# Mutating an antibody Fv against a polyketide cyclase family protein

The target is a polyketide cyclase / dehydrase and lipid transport protein from Actinomycetes.

Target sequence: MSLLYSGPSLAVLHEEYAARGRVDPDAQLTSSSRLVVDVPADRVWAVMADLRAWPSWASRIRILELGDVRPGASFRWRLNGVPLRSRFAVVEPQRELTWTGTFLGRYRAVDRHVLEPLEGGRTRITVEESLAGPLLPLFYREPMLRANHERWLSDLARAVA

Starting Fv, numbered sequentially along each chain: VH: QVQLVQSGAEVKKPGSSVKVSCKASGYTFTDDFISWVRQAPGQGLEWMGRINPKYGIANYAQKFQGRVTITADKSTSTAYMELSSLRSEDTAVYYCARLVYPGTGNDYKDYWGQGTTVTVSS VL: QSVLTQPPSASGTPGQRVTISCSGSSSNEFLSNMNWYQQLPGTAPKLLIYDNDERPRGVPDRFSGSKSGTSASLAISGLQSEDEADYYCAAVDLITMASVFGGGIKLTVL

Here is the predicted structure of the unmutated complex.
């Protein structure tokens, strides 16, 4: 473990990890959480990809600046009061929504949201994240990251029901 | 049950040091931070610092930087706060706590020790 | 470093609604969501509200929180005599990652 690990640059995270469907496996914190919902993937996508509406169903999220949801586009938002700047890497309807993100240019993340259609008009939703930055263990731990993802998944499930 | 049990009251002279212990039970000690908060008589709460017991690393309030040392012993599930160069204004109740860190999604319950009174007098 | 400012006292009568305020420093926009603590005389503080407006299990719904910008409010409806206590706001300075408590406010129930 390195307390000073910062991971790849945002450009490398975007091009070599996020855009290729991967998180940084060497990040100080990684997490993968999933939930199955009783609705088809196109309906999940319609809610999940409409980031402008997220504050209406995802507590603790605010959208500050958002244009088109497309690869390469940047957006600014707050999660739990923390201001973030993010850039879309994968926007594949009904399949994957993935971005790189940063706080203050020092902490860097890859956030993957993957949809898998299942039998009976159901969908498996997987959230995967890597998060790295200098002295991150002073401020954050894997159980905290997992709990935040589980809350987001629960909120999304309620929103698509 | 999560419990934080602190060492007993201390009476100290100016210029000396005090070391307060906080023994944790009812959870995995390395899963959460331990914070130290003090309260002088008739005064408000004052955050002193926190430790991540998994890595043994601590973050300190600027006011106490250089005078406070926070440590953890994983083998005994005990955190310690040591304050040096004591002054009369350091007279206070010192608490250890598992605080709910905003935006973490924890169990959403704080846990506080019973407090340790430190009196600094000549 | 961030500073959280609270008035020193507030008062109300049983059954009324009171609002307790907390302001962040205008020079620091990098504060986390706000927590609120209740401290009854002679006891350790107890978390009352987290993440601006969430209640821990066991906290009555007559306690509510809100935040606008760097300012936060705790509202107590149906005020009861046992609500007489000190109330603190708290947040994390996101640049230094230090926790900060407000100066506290003594609520008197008349």
């Amino acid at each position: 473990m390195s307390l000073l690990y910062s991971g790849p640059s945002l450009a490398v995270l975007h091009e070599e990890y996020a855009a290729r469907g991967r998180v940084d496996p060497d990040a100080q914190l990684t997490s993968s959480s999933r939930l199955v919902v009783d609705v088809p993937a196109d309906r999940v996508w319609a809610v999940m990809a409409d980031l402008r509406a997220w504050p209406s169903w995802a507590s603790r999220i605010r959208i500050l600046e958002l244009g088109d949801v497309r690869p390469g586009a940047s957006f600014r938002w707050r999660l739990n009061g923390v201001p973030l700047r993010s850039r879309f890497a994968v926007v594949e309807p009904q399949r994957e929504l993935t971005w790189t993100g940063t706080f203050l240019g020092r902490y860097r993340a890859v956030d993957r949201h993957v949809l898998e259609p299942l039998e009976g008009g159901r969908t498996r939703i997987t959230v995967e994240e890597s998060l790295a930055g200098p002295l991150l263990p002073l401020f954050y731990r894997e159980p905290m990251l997992r709990a935040n993802h589980e809350r987001w998944l629960s909120d999304l499930a309620r929103a698509v029901a | 049950q999560v419990q934080l049990v602190q060492s007993g009251a201390e009476v100290k002279k100016p210029g000396s040091s005090v070391k307060v212990s906080c023994k944790a039970s009812g959870y995995t000690f390395t899963d959460d931070f331990i914070s130290w908060v003090r309260q002088a008589p008739g005064q408000g709460l004052e955050w002193m610092g926190r430790i991540n017991p998994k890595y043994g690393i601590a973050n300190y309030a600027q006011k106490f930087q250089g005078r406070v040392t926070i440590t953890a012993d994983k083998s005994t599930s005990t955190a310690y706060m040591e304050l040096s160069s004591l002054r009369s204004e350091d007279t206070a109740v010192y608490y250890c706590a598992r605080l709910v860190y905003p935006g973490t999604g924890n169990d959403y319950k704080d846990y506080w020790g019973q407090g340790t009174t430190v009196t600094v007098s000549s | 470093q961030s500073v959280l400012t609270q008035p020193p006292s507030a008062s109300g009568t049983p059954g009324q609604r009171v609002t307790i305020s907390c302001s962040g420093s205008s020079s620091n926009e990098f504060l986390s969501n706000m927590n609120w603590y209740q401290q009854l005389p002679g006891t350790a503080p107890k978390l009352l509200i987290y993440d601006n407006d969430e209640r821990p299990r066991g906290v009555p719904d007559r306690f509510s929180g809100s935040k606008s910008g760097t300012s936060a409010s705790l509202a107590i409806s149906g005020l009861q005599s046992e609500d007489e206590a000190d109330y603190y706001c708290a947040a994390v300075d996101l640049i230094t990652m230090a926790s900060v408590f407000g100066g506290g406010i003594k609520l008197t129930v008349l």

All structures and outcomes here are computed predictions, with nothing measured in a lab.

## Heavy N52→D / heavy P102→Y / light M97→L

Before we order this candidate, should we expect it to bind better or worse than the starting design, our reference?

Far worse, by prediction. In the reference, heavy N52 hydrogen-bonds to the backbone of target P137, light M97 rests against target F139, and heavy P102 has no consistent partner. Aspartate cannot donate a hydrogen bond as asparagine does, which may matter, but the candidate cannot be placed reliably and no single mutation can be blamed.

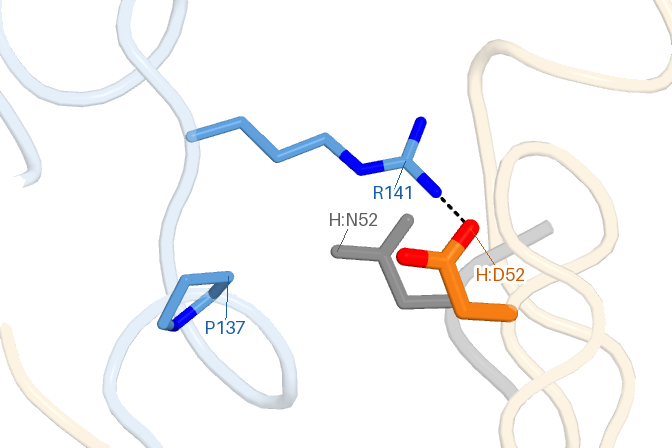
Heavy N52→D, with the old side chain gray, the new one orange, and target P137 and R141 blue. Only one of the repeated predictions is pictured each time, with dashes for its possible hydrogen bonds; some don't hold up in repeat predictions, and the text doesn't count them.

## Heavy Y108→L / light F30→T / light T96→P

Would you call this trio a gain, a loss or neutral for binding?

A large predicted loss, with no trustworthy pose. In the reference, heavy Y108 hydrogen-bonds to target R151, light F30 lies against target P83, F103 and L104, and light T96 grazes target F139. Threonine may be too small for that hydrophobic patch, or proline may distort its loop.

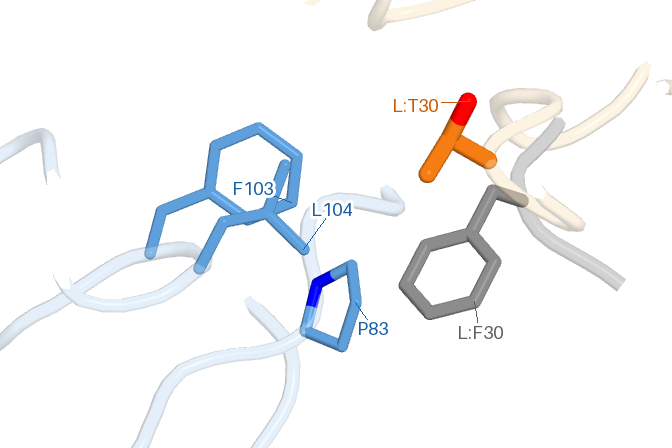
Light F30→T with target P83, F103 and L104.

## Heavy Y108→P

What should we expect of heavy Y108→P alone?

Probably improved binding, and this candidate becomes the reference. The tyrosine's hydrogen bond to target R151 disappears and proline makes no lasting contact, so the contacts do not explain the gain. Proline may hold CDR-H3 in a more suitable shape.

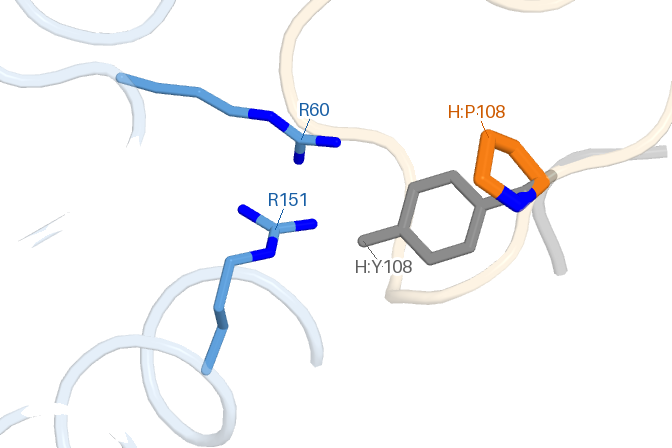
Heavy Y108→P with target R60 and R151.

## Light Y50→W / light L94→V / light M97→G

Is this candidate a tighter or a looser binder than the reference?

Much looser in the prediction, which finds no convincing placement. Beforehand, light Y50 brushes target R60, light L94 meets target V82 and F103, and light M97 covers target F139. Shortening both CDR-L3 side chains plausibly removes useful hydrophobic surface, though the bulky framework tryptophan could also contribute.

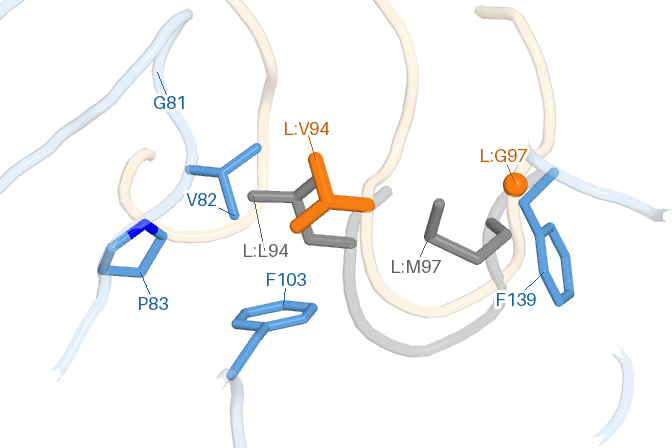
Light L94→V / light M97→G with target V82, F103 and F139.

## Heavy F33→Y / heavy T104→N / heavy N106→G

Do these mutations cost us any binding?

Yes, predicted binding drops. The pose shifts, and heavy Y33 only grazes target R141, whereas phenylalanine lay along target L138 through R141. Heavy 104 trades backbone hydrogen bonds with target R60 and R151 for a faint touch on target E150, and heavy 106 loses its slight contact with target R151. Heavy R50 also loses its bond to the target L138 backbone. Any of the three mutations could drive the shift.

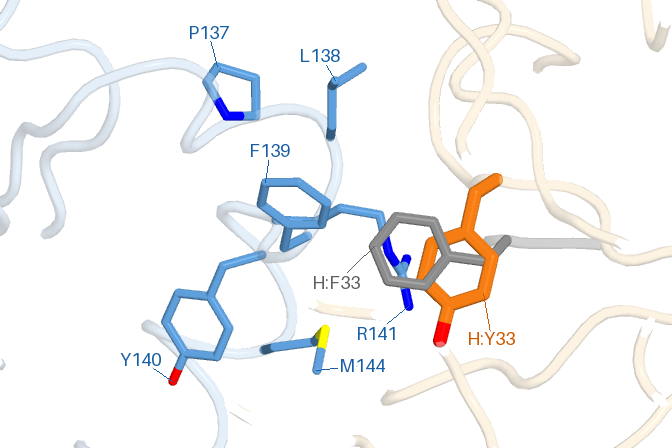
Heavy F33→Y with target P137 through R141 and M144.

## Heavy D32→S

If we ordered heavy D32→S, would we expect a better or a worse binder?

A worse one, as modelled. This CDR-H1 aspartate sits against target R141 and forms a salt bridge with it. Neutral serine hardly reaches the arginine, suggesting that the charge pairing matters.

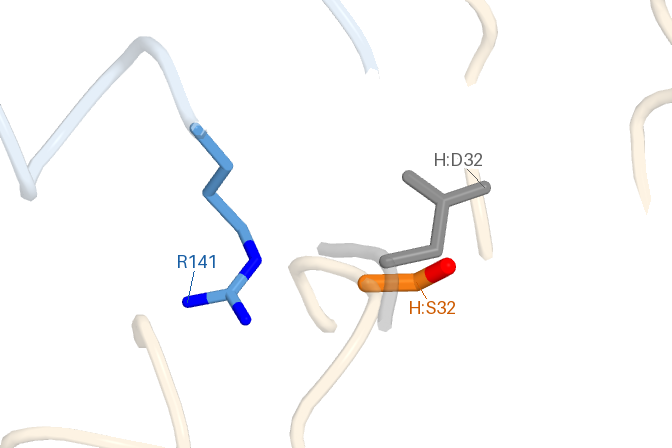
Heavy D32→S with target R141.

## Heavy D31→Y / light L31→A / light M97→H

Is this combination a gain, a loss or neutral?

Neutral for predicted binding, so the reference stays. Heavy 31 bonds to target R141 through backbone, and that link survives the new side chain. Light 31 still skims target R78 and G81, while light H97 takes over methionine's contact with target F139.

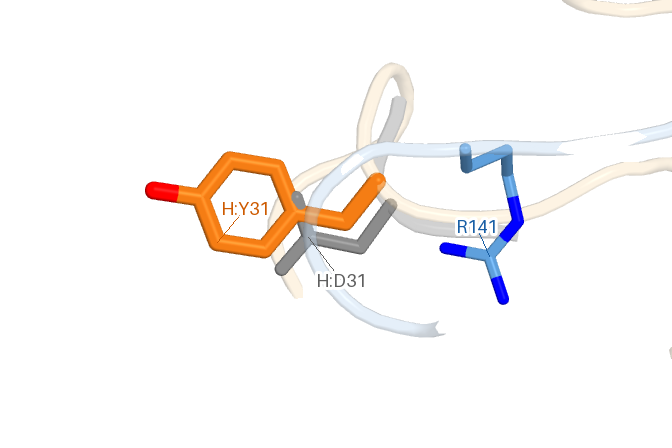
Heavy D31→Y with target R141.

## Heavy F33→Y / heavy I57→L / heavy G105→Q

What is the expected outcome of these three together?

Binding probably improves, and all three are carried forward. Heavy Y33 now hydrogen-bonds to the backbone of target P137, F139 and Y140 while nestling against target L138, F139, R141 and M144. A ring tipped with a hydroxyl seems well suited to this mix of greasy side chains and exposed backbone.

In CDR-H2, heavy L57 keeps target L3 and L138 and exchanges target P137 for L135. Heavy Q105 makes only glancing contacts. Elsewhere, heavy T104 gains packing against target M144, and heavy D32 loses its packing against target R141. Tyrosine also appeared in a candidate that fared worse, so the credit belongs to the combination.

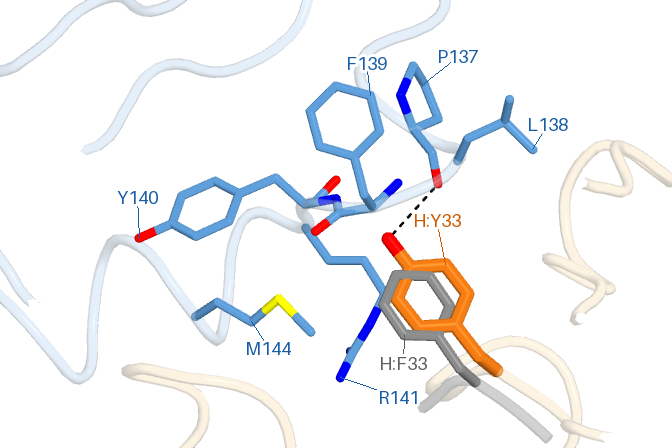
Heavy F33→Y with target P137 through R141 and M144.

## Heavy G103→L

Does heavy G103→L make a tighter or a looser binder?

Looser, by prediction. Glycine only skirts target R60, N80, M144 and N148. Leucine reaches target Y140, and heavy Q105 settles against target R151. However, light E29, F30 and N33 lose contacts with target R78, L104 and G81, respectively. Added bulk in CDR-H3 may ease the light chain away.

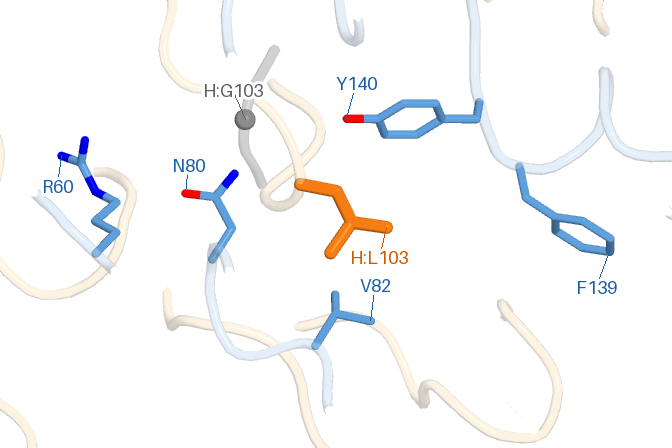
Heavy G103→L with target R60, N80 and Y140.

## Light E29→V

Does light E29→V cost anything?

Yes, a great deal of predicted binding. This CDR-L1 glutamate has a backbone hydrogen bond with target R78, and the valine candidate has no dependable pose. Branching close to the main chain may reshape the loop, though the cause remains uncertain.

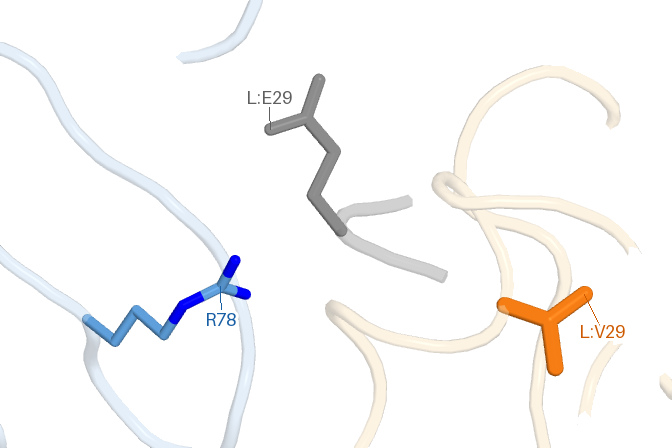
Light E29→V, laid onto the reference pose, with target R78.

## Heavy N59→S

Would an order for heavy N59→S buy us better or worse binding?

Neither: predicted binding is about the same, and the reference stands. The shorter serine scarcely reaches target L138, which asparagine leaned on, and heavy L57 loses target L135. These contacts appear dispensable.

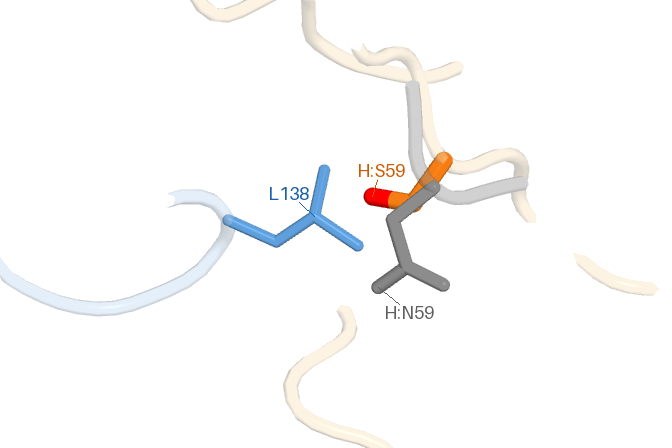
Heavy N59→S with target L138.

## Heavy Y33→E

How would you class heavy Y33→E: gain, loss or neutral?

A large computed loss, leaving no credible pose. Tyrosine supplied both backbone hydrogen bonds and broad packing around target P137 through R141 and M144. Glutamate lacks the ring and the hydroxyl donor, and its charge is probably costly to bury here, even near an arginine.

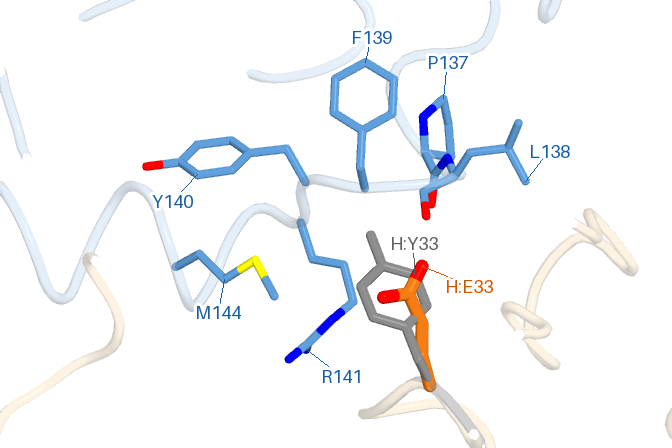
Heavy Y33→E, laid onto the reference pose, with target P137 through R141 and M144.

## Light L94→N

What is light L94→N expected to do?

Probably leave binding unchanged, and it is not kept. Asparagine retains target V82, gives up target F103 and hydrogen-bonds to the target N80 backbone. Heavy N106 gains contacts with target R60 and A147, while heavy Y33, L57 and N59 each lose some packing. The changes may simply cancel.

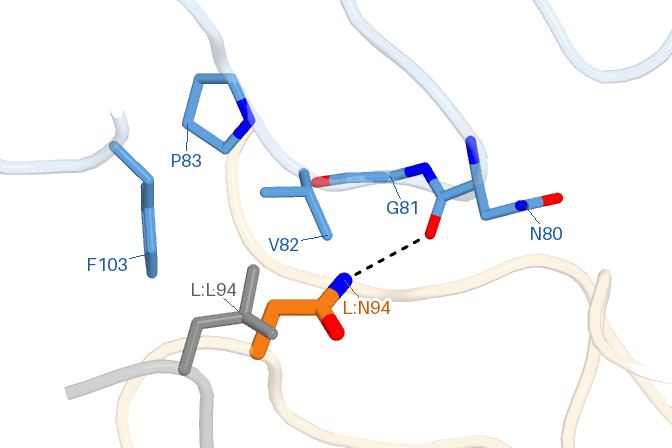
Light L94→N with target N80, V82 and F103.

## Heavy N106→W

Relative to the reference, is heavy N106→W tighter or looser?

It is modelled as looser. Tryptophan lies against target R151 in place of asparagine's hydrogen bond, and light N33 loses its hold on target N80 and G81. As at heavy 103, a larger CDR-H3 residue seems to gain local packing at the light chain's expense.

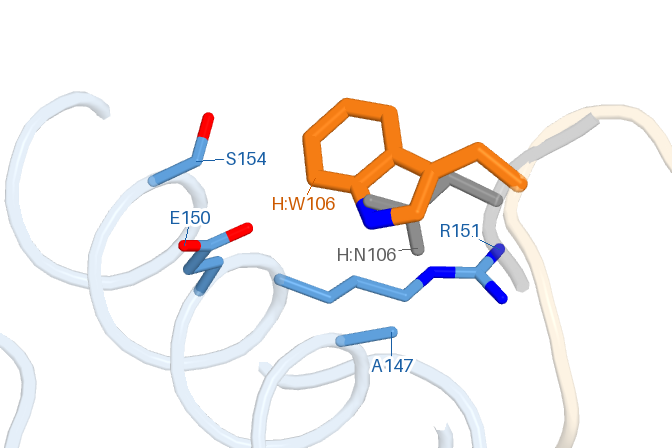
Heavy N106→W with target A147, E150, R151 and S154.

## Heavy L57→I / heavy Q105→G / light V92→T

Is there a binding cost to two reversions plus light V92→T?

Yes, computed binding falls. Heavy I57 returns from target L135 to P137, and heavy T104 loses target M144. Heavy 105 brushes target R60 and A147 either way, while light 92 has no regular partner in either form. This hints that heavy L57 or Q105 helps alongside heavy Y33, although the light mutation could act indirectly.

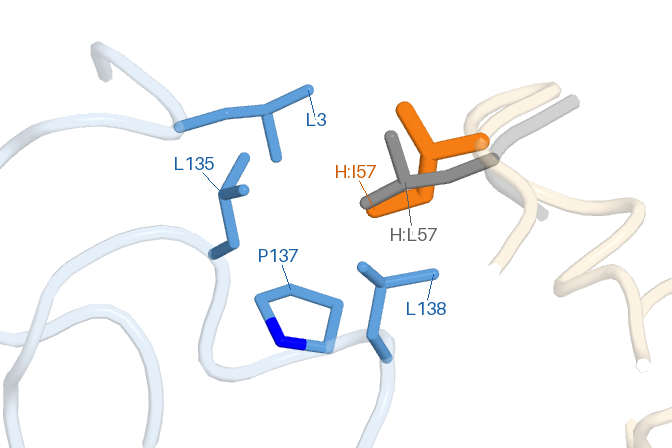
Heavy L57→I with target L3, L135, P137 and L138.

## Heavy D32→I / heavy Y55→R / light E29→D

Suppose we are weighing an order for this candidate: does it bind better or worse?

Far worse, the prediction says, and its placement is unresolved. Isoleucine cannot keep heavy D32's salt bridge to target R141. Arginine brings charge where heavy Y55 rested on nonpolar target L3 and P137, and aspartate shortens light E29, which has a backbone bond with target R78. Their effects cannot be separated.

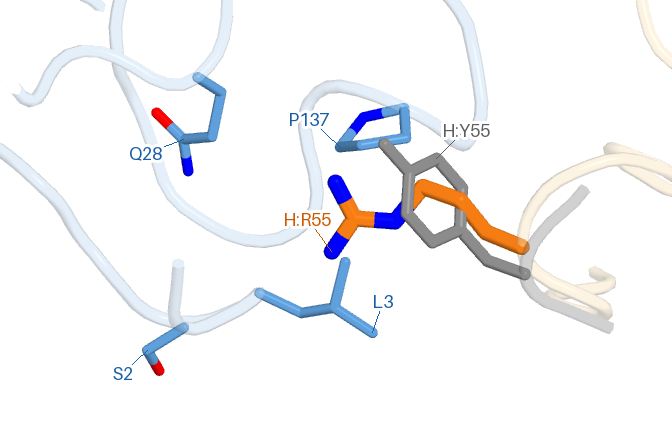
Heavy Y55→R, laid onto the reference pose, with target L3 and P137.

## Light Y50→Q

Does light Y50→Q count as a gain, a loss or neutral?

A predicted gain, and it is kept. Both side chains at this framework position only graze target R60. Heavy N106 gains packing against target A147, while light N33 loses its bond to the target G81 backbone. The direct contacts do not explain the result, but the slimmer glutamine may give CDR-H3 room to settle.

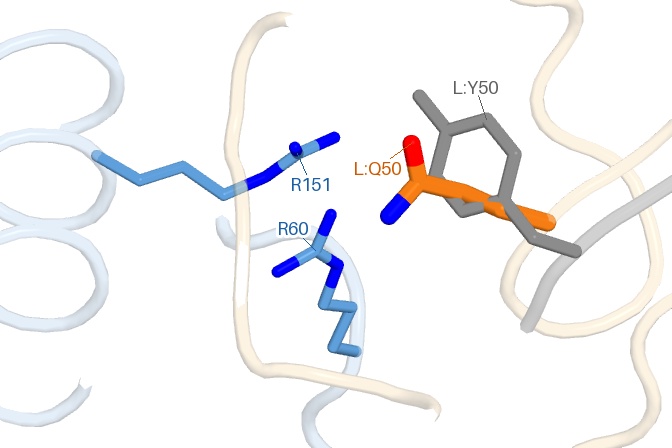
Light Y50→Q with target R60 and R151.

## Heavy F33→Y / I57→L / G105→Q / Y108→P with light Y50→Q

The best design overall carries these five mutations. It is predicted to bind far better than the start, with a confidently modelled interface.

Final sequence: VH: QVQLVQSGAEVKKPGSSVKVSCKASGYTFTDDYISWVRQAPGQGLEWMGRINPKYGLANYAQKFQGRVTITADKSTSTAYMELSSLRSEDTAVYYCARLVYPGTQNDPKDYWGQGTTVTVSS VL: QSVLTQPPSASGTPGQRVTISCSGSSSNEFLSNMNWYQQLPGTAPKLLIQDNDERPRGVPDRFSGSKSGTSASLAISGLQSEDEADYYCAAVDLITMASVFGGGIKLTVL

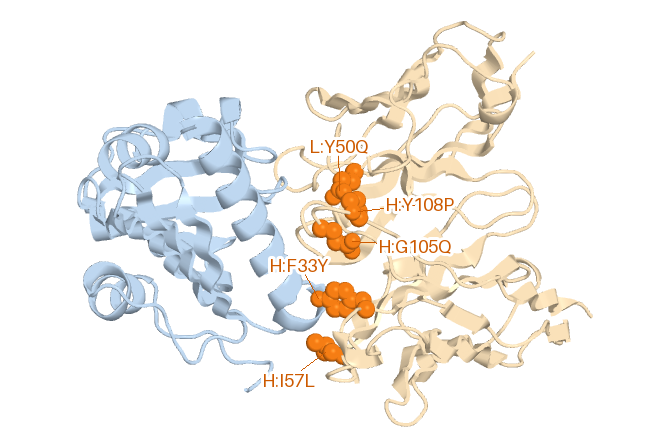
The whole final complex, with the target pale blue, the binder pale orange and side chains that differ from the start as orange spheres.

## What this target wants

Along target P137 through M144, the predictions favor an aromatic residue at heavy 33, best as tyrosine accompanied by heavy L57 and Q105. Heavy R50 and N52 add hydrogen bonds to the target backbone, heavy Y55 and L57 supply nonpolar packing around target L3, and an acidic heavy D32 pairs with target R141.

On the light chain, the favored design keeps E29 beside target R78, aromatic light F30 against target F103 and L104, and acidic light D51 and E54 facing target R60. The predictions also prefer proline at heavy 108 and glutamine at light 50, though neither makes much direct contact. Heavy 31 and 59 and light 31, 94 and 97 tolerate at least some substitution.

The predictions argue against serine at heavy 32, glutamate at heavy 33, valine at light 29, and bulky hydrophobic residues at heavy 103 or 106. At those last two positions they favor compact glycine and asparagine, which leave both chains engaged with the target.